# Mutating a nanobody against a Micrococcales N-acetyltransferase domain-containing protein

The target was an N-acetyltransferase domain-containing protein from Micrococcales.

Target sequence: MAALEFRPANEVPFDDVQTVLGSSQAGRCQCQRQVLGDRSWWDMPVGERRMRLAEQSCAGDPAAPTTSGLVAYDDGEPAGWVAVAPRPTYRRYYGRSPVVWRGRHEDRDDDGVWVAACFVVRAGHRGGGLMYELAAAAVDFARSRGATALEGYPIVAADGGEVVWDEASVGTPQVFAAAGLTQVSAPTSRRRVVRIDFDEVSPP

Starting nanobody, numbered sequentially along the chain: EVQLVESGGGLVQTGDSLRLSCAASGSLSKFRLVAWFRQAPGKQRELVARVARNGYIEYADFAKVRFTISRDTAKQTVYLQMSSLRPEDTAVYYCAVVYKLKPYWGQGTQVTVSS

All structures, and all gains or losses in binding, were computed rather than measured.

## Trial 1: L33M

The starting nanobody was the first template, the design to beat. Its CDR1 residue L33 lay against target R145. With L33M applied, predicted binding was roughly maintained, and the template stayed. Methionine met target P65 instead, while binder R32 traded target G146 for P86. These exchanges may have cancelled out.

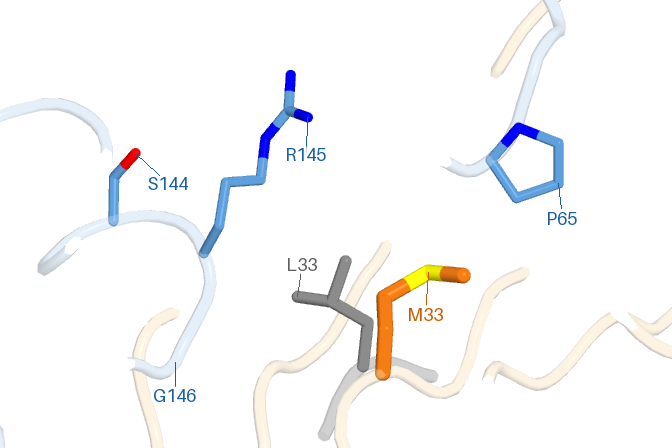
L33M near target P65 and R145, with the old side chain gray, the new one orange and target residues blue. Here and below, any dashes link polar atoms that lie close in one sampled model; a bond that most other predictions lack is treated as absent in the text.

## Trial 2: P103R

In CDR3, P103 rested on target P65. Had P103R been adopted, the target would be expected to be held far more weakly. No reliable binding arrangement emerged. A long, charged arginine probably suited this proline contact poorly, and losing the rigid ring may have loosened CDR3.

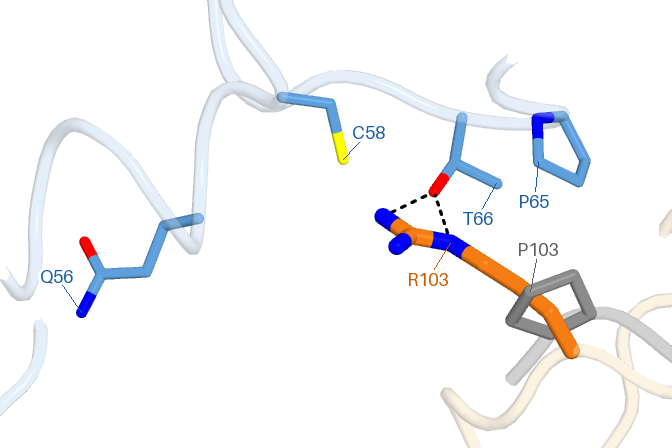
P103R with target Q56, C58, P65 and T66.

## Trial 3: Y56D

Y56, in CDR2, leaned on target S144 in a helix. The prediction for Y56D was a setback. Aspartate only grazed target S144 and V201. Binder A52 gained contact with target R145, and binder K100 a backbone hydrogen bond to target D111, but these apparently could not replace the broad aromatic ring.

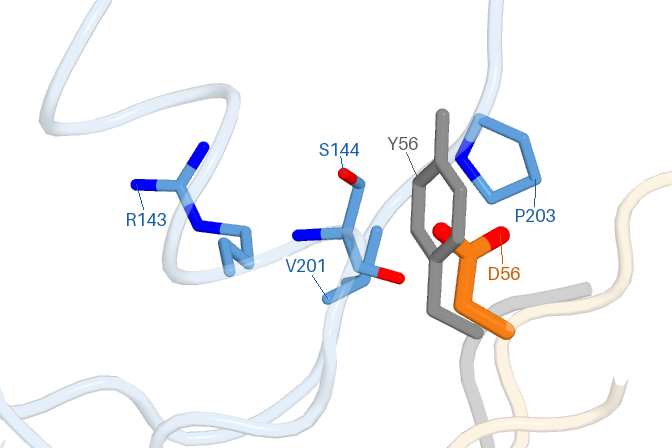
Y56D with target R143, S144, V201 and P203.

## Trial 4: R50H, N54T, I57V, L101H

In CDR2, R50 lay against target R145 despite their like charges, and I57 touched target P204. Binder N54 contacted target G146 and hydrogen-bonded to the backbones of R143 and V201. In CDR3, L101 covered target P86 and P88.

All told, the R50H/N54T/I57V/L101H variant was predicted to bind far more weakly. It could not be placed confidently on the target, and no single mutation could be blamed.

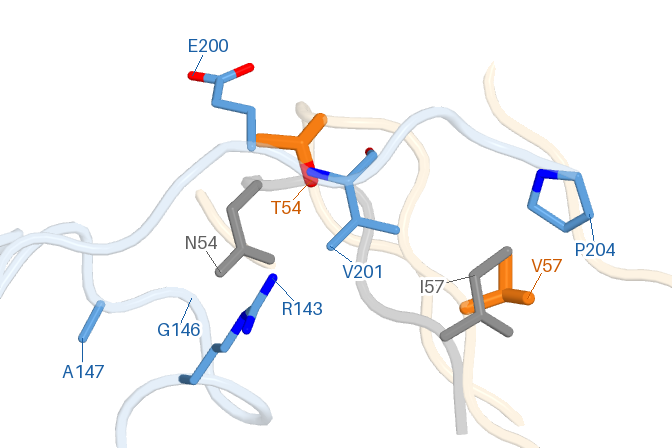
N54T and I57V, laid onto the template's pose, near target R143, G146, V201 and P204.

## Trial 5: A52D

A52, in CDR2, brushed target S144, R145 and G146. With A52D applied, modelled binding was sharply reduced, and the complex became uncertain. Although target R145 offered an opposite charge, there may have been too little room or water for a carboxylate here.

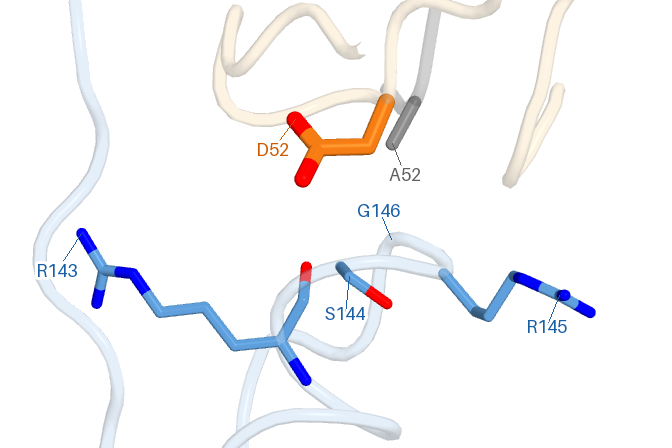
A52D with target R143, S144, R145 and G146.

## Trial 6: E58D

Just past CDR2's I57, E58 made only glancing contact with target R145. With E58D, the target was predicted to be held about equally tightly, so the template stood. The shorter aspartate had no persistent contact, suggesting that glutamate had contributed little.

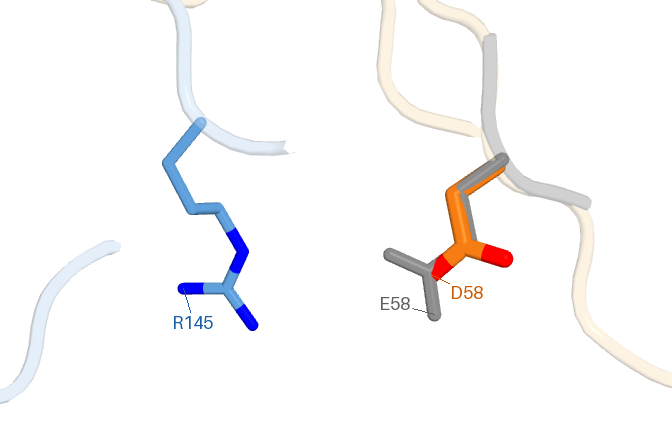
E58D with target R145.

## Trial 7: L33I, N54D, G55R, L101G

Binder L33 touched target R145, N54 bonded to the R143 and V201 backbones, G55 skimmed V201 and S202, and L101 covered P86 and P88. The computed verdict on L33I, N54D, G55R and L101G together was a major setback, with no dependable placement. Stripping the leucine from the target's prolines or adding charges to CDR2 could each have contributed.

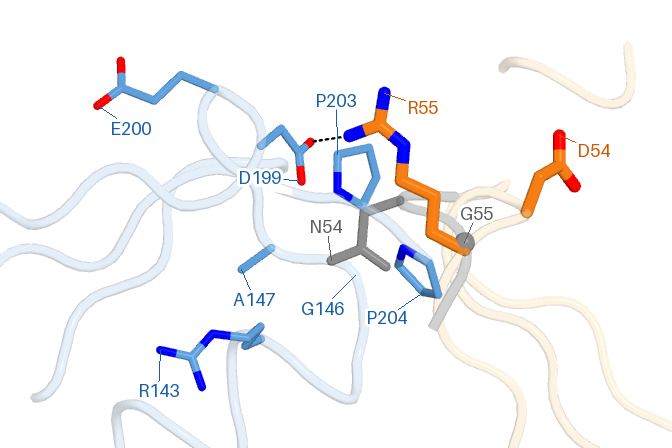
G55R and N54D near target R143, G146, D199 and E200.

## Trial 8: N54G

Binder N54 touched target G146 and bonded to the backbones of R143 and V201. Overall, the N54G variant was predicted to bind more strongly, and it became the template.

Glycine kept only the backbone-to-backbone bond with target V201, while binder A52 settled against target R145. Glycine's flexibility may have eased the fit of CDR2, though the contacts alone did not explain the gain.

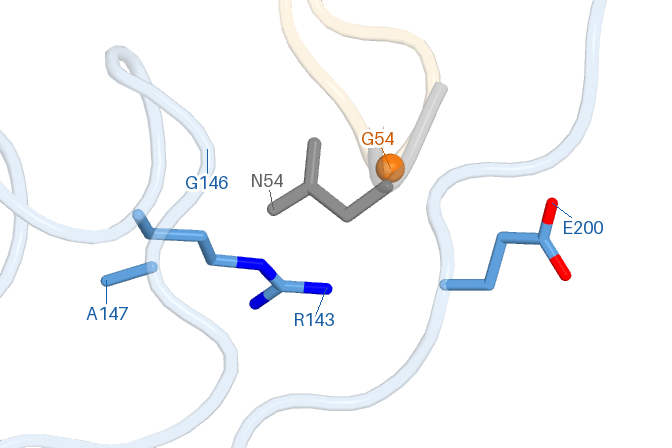
N54G with target R143, G146, A147 and E200.

## Trial 9: K100Y

K100, in CDR3, scarcely reached target D111. With K100Y applied, predicted binding was enhanced, and the mutation was carried forward.

Tyrosine lay against target P88, D109 and D111, hydrogen-bonded to D109 and formed a backbone hydrogen bond with D111. Lysine might seem the natural partner for an acidic loop, but tyrosine probably did more by combining a broad ring with a hydrogen-bonding hydroxyl.

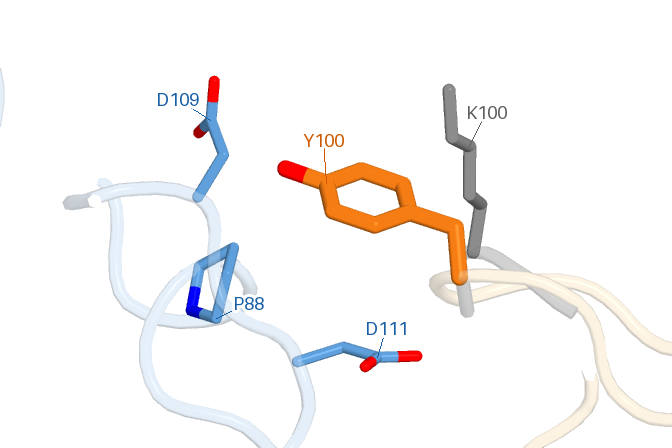
K100Y with target P88, D109 and D111.

## Trial 10: R32L, V34M, A52G, G54N

In CDR1, R32 touched target W114, R145 and G146 and bonded to the R145 backbone, while V34 had no lasting contact. In CDR2, A52 touched target R145, and G54 held the bond to target V201. Were R32L, V34M, A52G and G54N adopted, the model indicated, the target would be held more tightly. All four entered the template.

L32 nestled against target D111, W114 and G146, M34 stayed off the interface, and G52 only brushed G146. The restored N54 touched target G146 and A147 and bonded to the backbones of R143, A147 and V201. Binder R53 gained a salt bridge to target D110, while Y100 lost its packing against D111. Leucine plausibly suited the tryptophan, and G52 may have made room for asparagine, but no mutation could be credited alone.

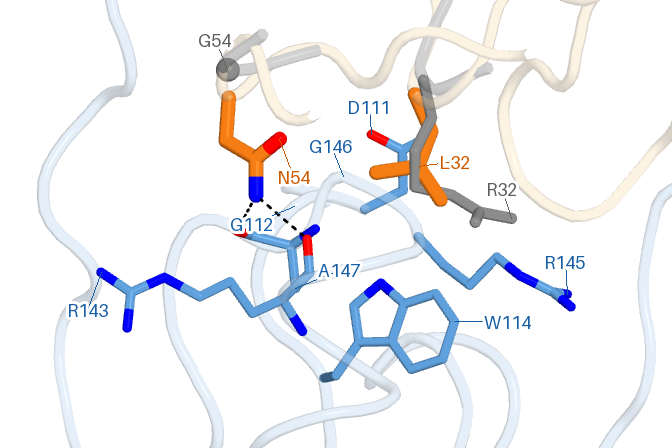
R32L and G54N near target D111, W114, R143, G146 and A147.

## Trial 11: R50Y

Binder R50 still lay against the like-charged target R145. In summary, R50Y was a large predicted setback. Removing the apparent repulsion left no convincing complex. Arginines can stack their flat ends together, and a rigid tyrosine may have been unable to reproduce that fit.

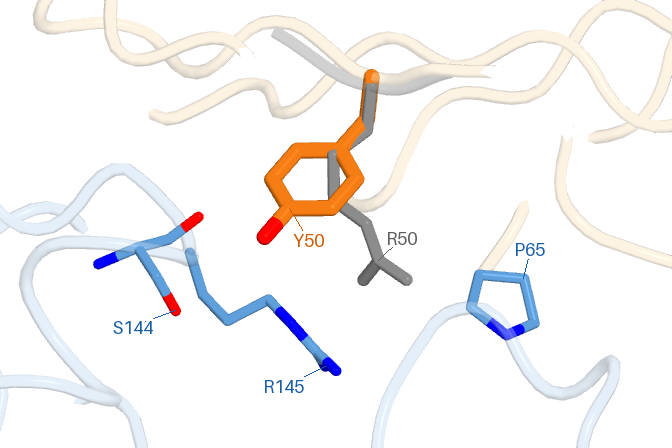
R50Y, laid onto the template's pose, with target P65, S144 and R145.

## Trial 12: G52H, N54L, L101N, P103M

Binder G52 skimmed target G146, N54 bonded to the R143, A147 and V201 backbones, L101 covered P86, P88 and T89, and P103 met P65. Taken together, G52H, N54L, L101N and P103M were predicted to make binding far weaker, and no trustworthy arrangement was found. Crowding in CDR2, lost hydrogen bonds and poorer contact with the target's prolines were all possible causes.

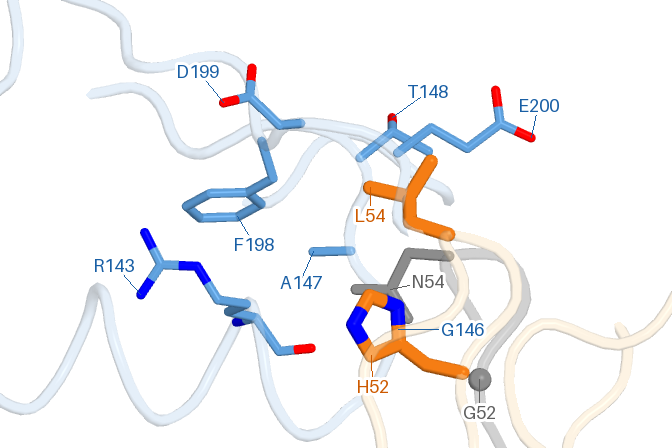
N54L and G52H near target R143, G146, A147 and E200.

## Trial 13: L32N, N54D, Y100R, L101M

Binder L32 sat on target W114, N54 bonded to the backbone around A147, Y100 bridged P88 and D109, and L101 covered the neighbouring P86 to T89 patch. With L32N, N54D, Y100R and L101M applied, expected binding fell steeply, leaving the nanobody's position unresolved. Aspartate cannot normally donate side-chain hydrogen bonds as asparagine does, but its effect could not be separated from the others.

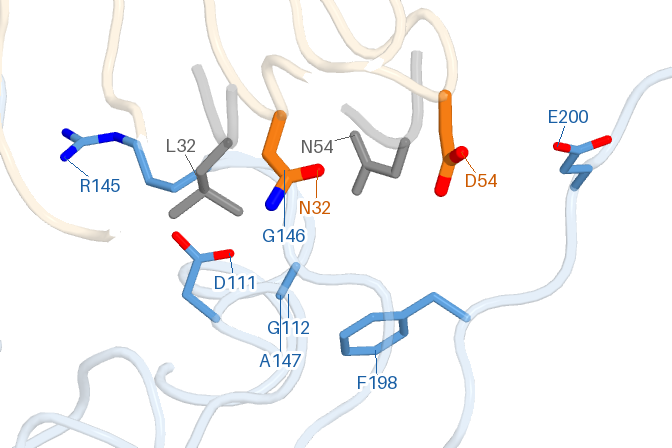
N54D and L32N near target D111, G146, A147 and E200.

## Trial 14: N54H

Binder N54 fitted against target G146 and A147, bonding to the R143, A147 and V201 backbones. Had N54H been adopted, the predicted hold on the target would have been far weaker.

Histidine touched target T148 and E200 instead, and all those hydrogen bonds vanished. Since glycine had earlier done well without a side chain, the likelier problem was a bulky ring displacing the backbone bond to target V201.

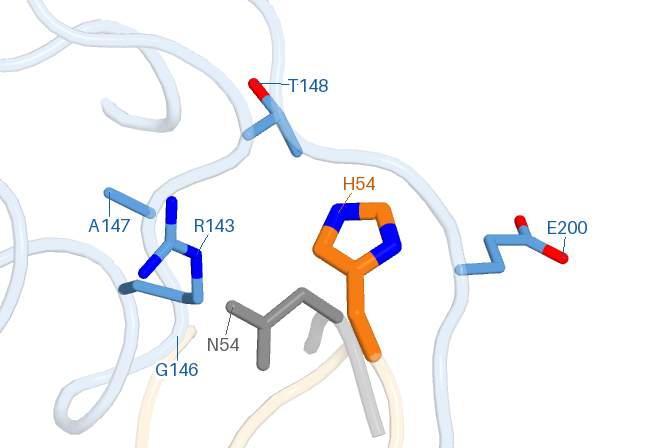
N54H with target R143, G146, A147, T148 and E200.

## Trial 15: L32M

L32, in CDR1, contacted target D111, W114 and G146. The computed result for L32M was a setback. Methionine reached the same residues, but binder Y100 lost its hydrogen bond to target D109 while regaining packing against D111. The longer, more flexible side chain may have disturbed how CDR1 and CDR3 shared the acidic loop.

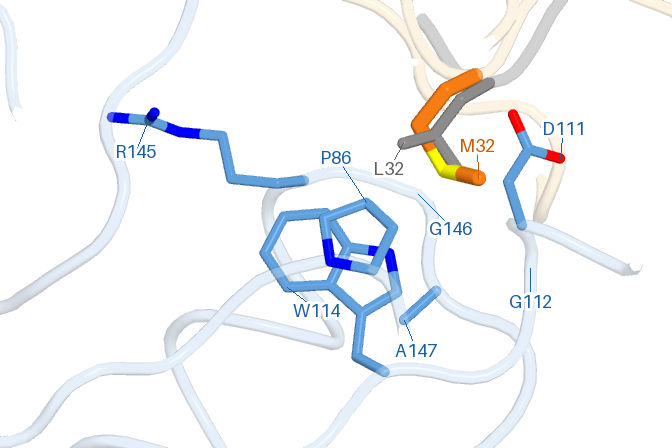
L32M near target D111, W114 and G146.

## Trial 16: K30R

K30, in CDR1, made only marginal contact with target D111. On balance, the K30R variant was predicted to bind much as before and was not kept. Arginine was just as peripheral, so exchanging one positive side chain for another probably mattered little.

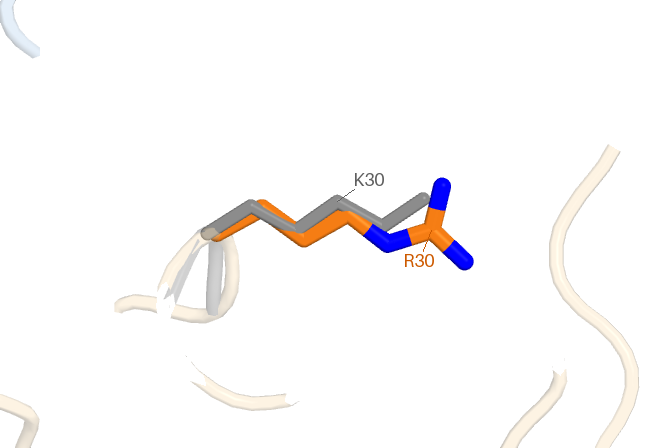
K30R, with no target residue close enough to be drawn.

## Trial 17: G52P, Y56L, Y99G, Y100M

In CDR2, G52 brushed target G146, and Y56 lay on R143 and S144. In CDR3, Y99 grazed target D111, while Y100 touched P88 and bonded to D109 and D111. With G52P, Y56L, Y99G and Y100M applied, predicted binding was greatly reduced.

M100 retained only the backbone bond to target D111. L56 exchanged target S144 for V201, P52 and G99 made only faint contacts, and binder N54 lost its packing against target A147. Losing the Y100 ring and hydroxyl probably contributed, although this was not isolated.

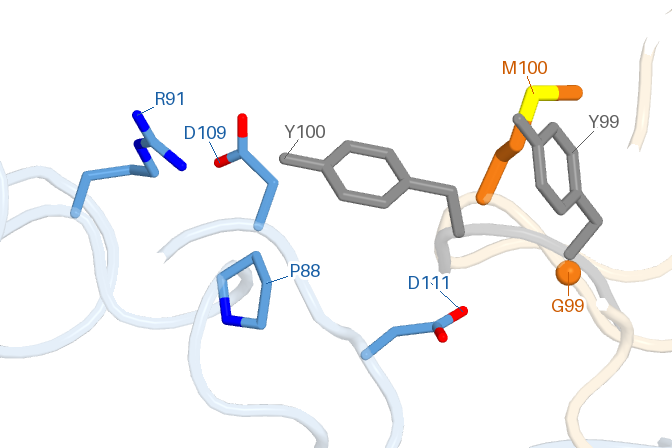
Y100M and Y99G with target P88, R91, D109 and D111.

## What the predictions favor against this target

The best design came from trial 10 and differed from the start by R32L, V34M, A52G and K100Y. It was predicted to bind far better than the starting nanobody, with a confidently modelled interface.

Final sequence: EVQLVESGGGLVQTGDSLRLSCAASGSLSKFLLMAWFRQAPGKQRELVARVGRNGYIEYADFAKVRFTISRDTAKQTVYLQMSSLRPEDTAVYYCAVVYYLKPYWGQGTQVTVSS

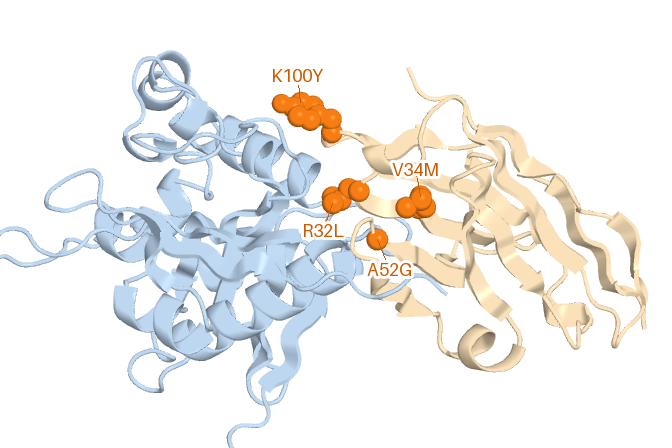
The final complex, with the target pale blue, the binder pale orange and side chains that differ from the start as orange spheres.

Around the target's acidic D109 to D111 loop, the predictions favor binder Y100 for packing and hydrogen bonding, with R53 supplying salt bridges. Beside target W114, they prefer leucine to methionine at binder position 32.

Along target R143 to A147, they favor a close-fitting CDR2: R50 despite its charge, glycine or alanine at 52, and an aromatic at 56. Position 54 should preserve its backbone bond to target V201. Glycine did so alongside A52, and asparagine did so alongside either A52 or G52.

The target's prolines were covered by largely nonpolar binder residues: L101 on P86 and P88, P103 and framework F37 and W105 on P65, and I57 on P204. Of these, only P103 was tested alone.

Conservative changes at binder positions 30, 33 and 58 made little predicted difference. The predictions argue against aspartate at 52 or 56, tyrosine at 50, histidine at 54 and arginine at 103.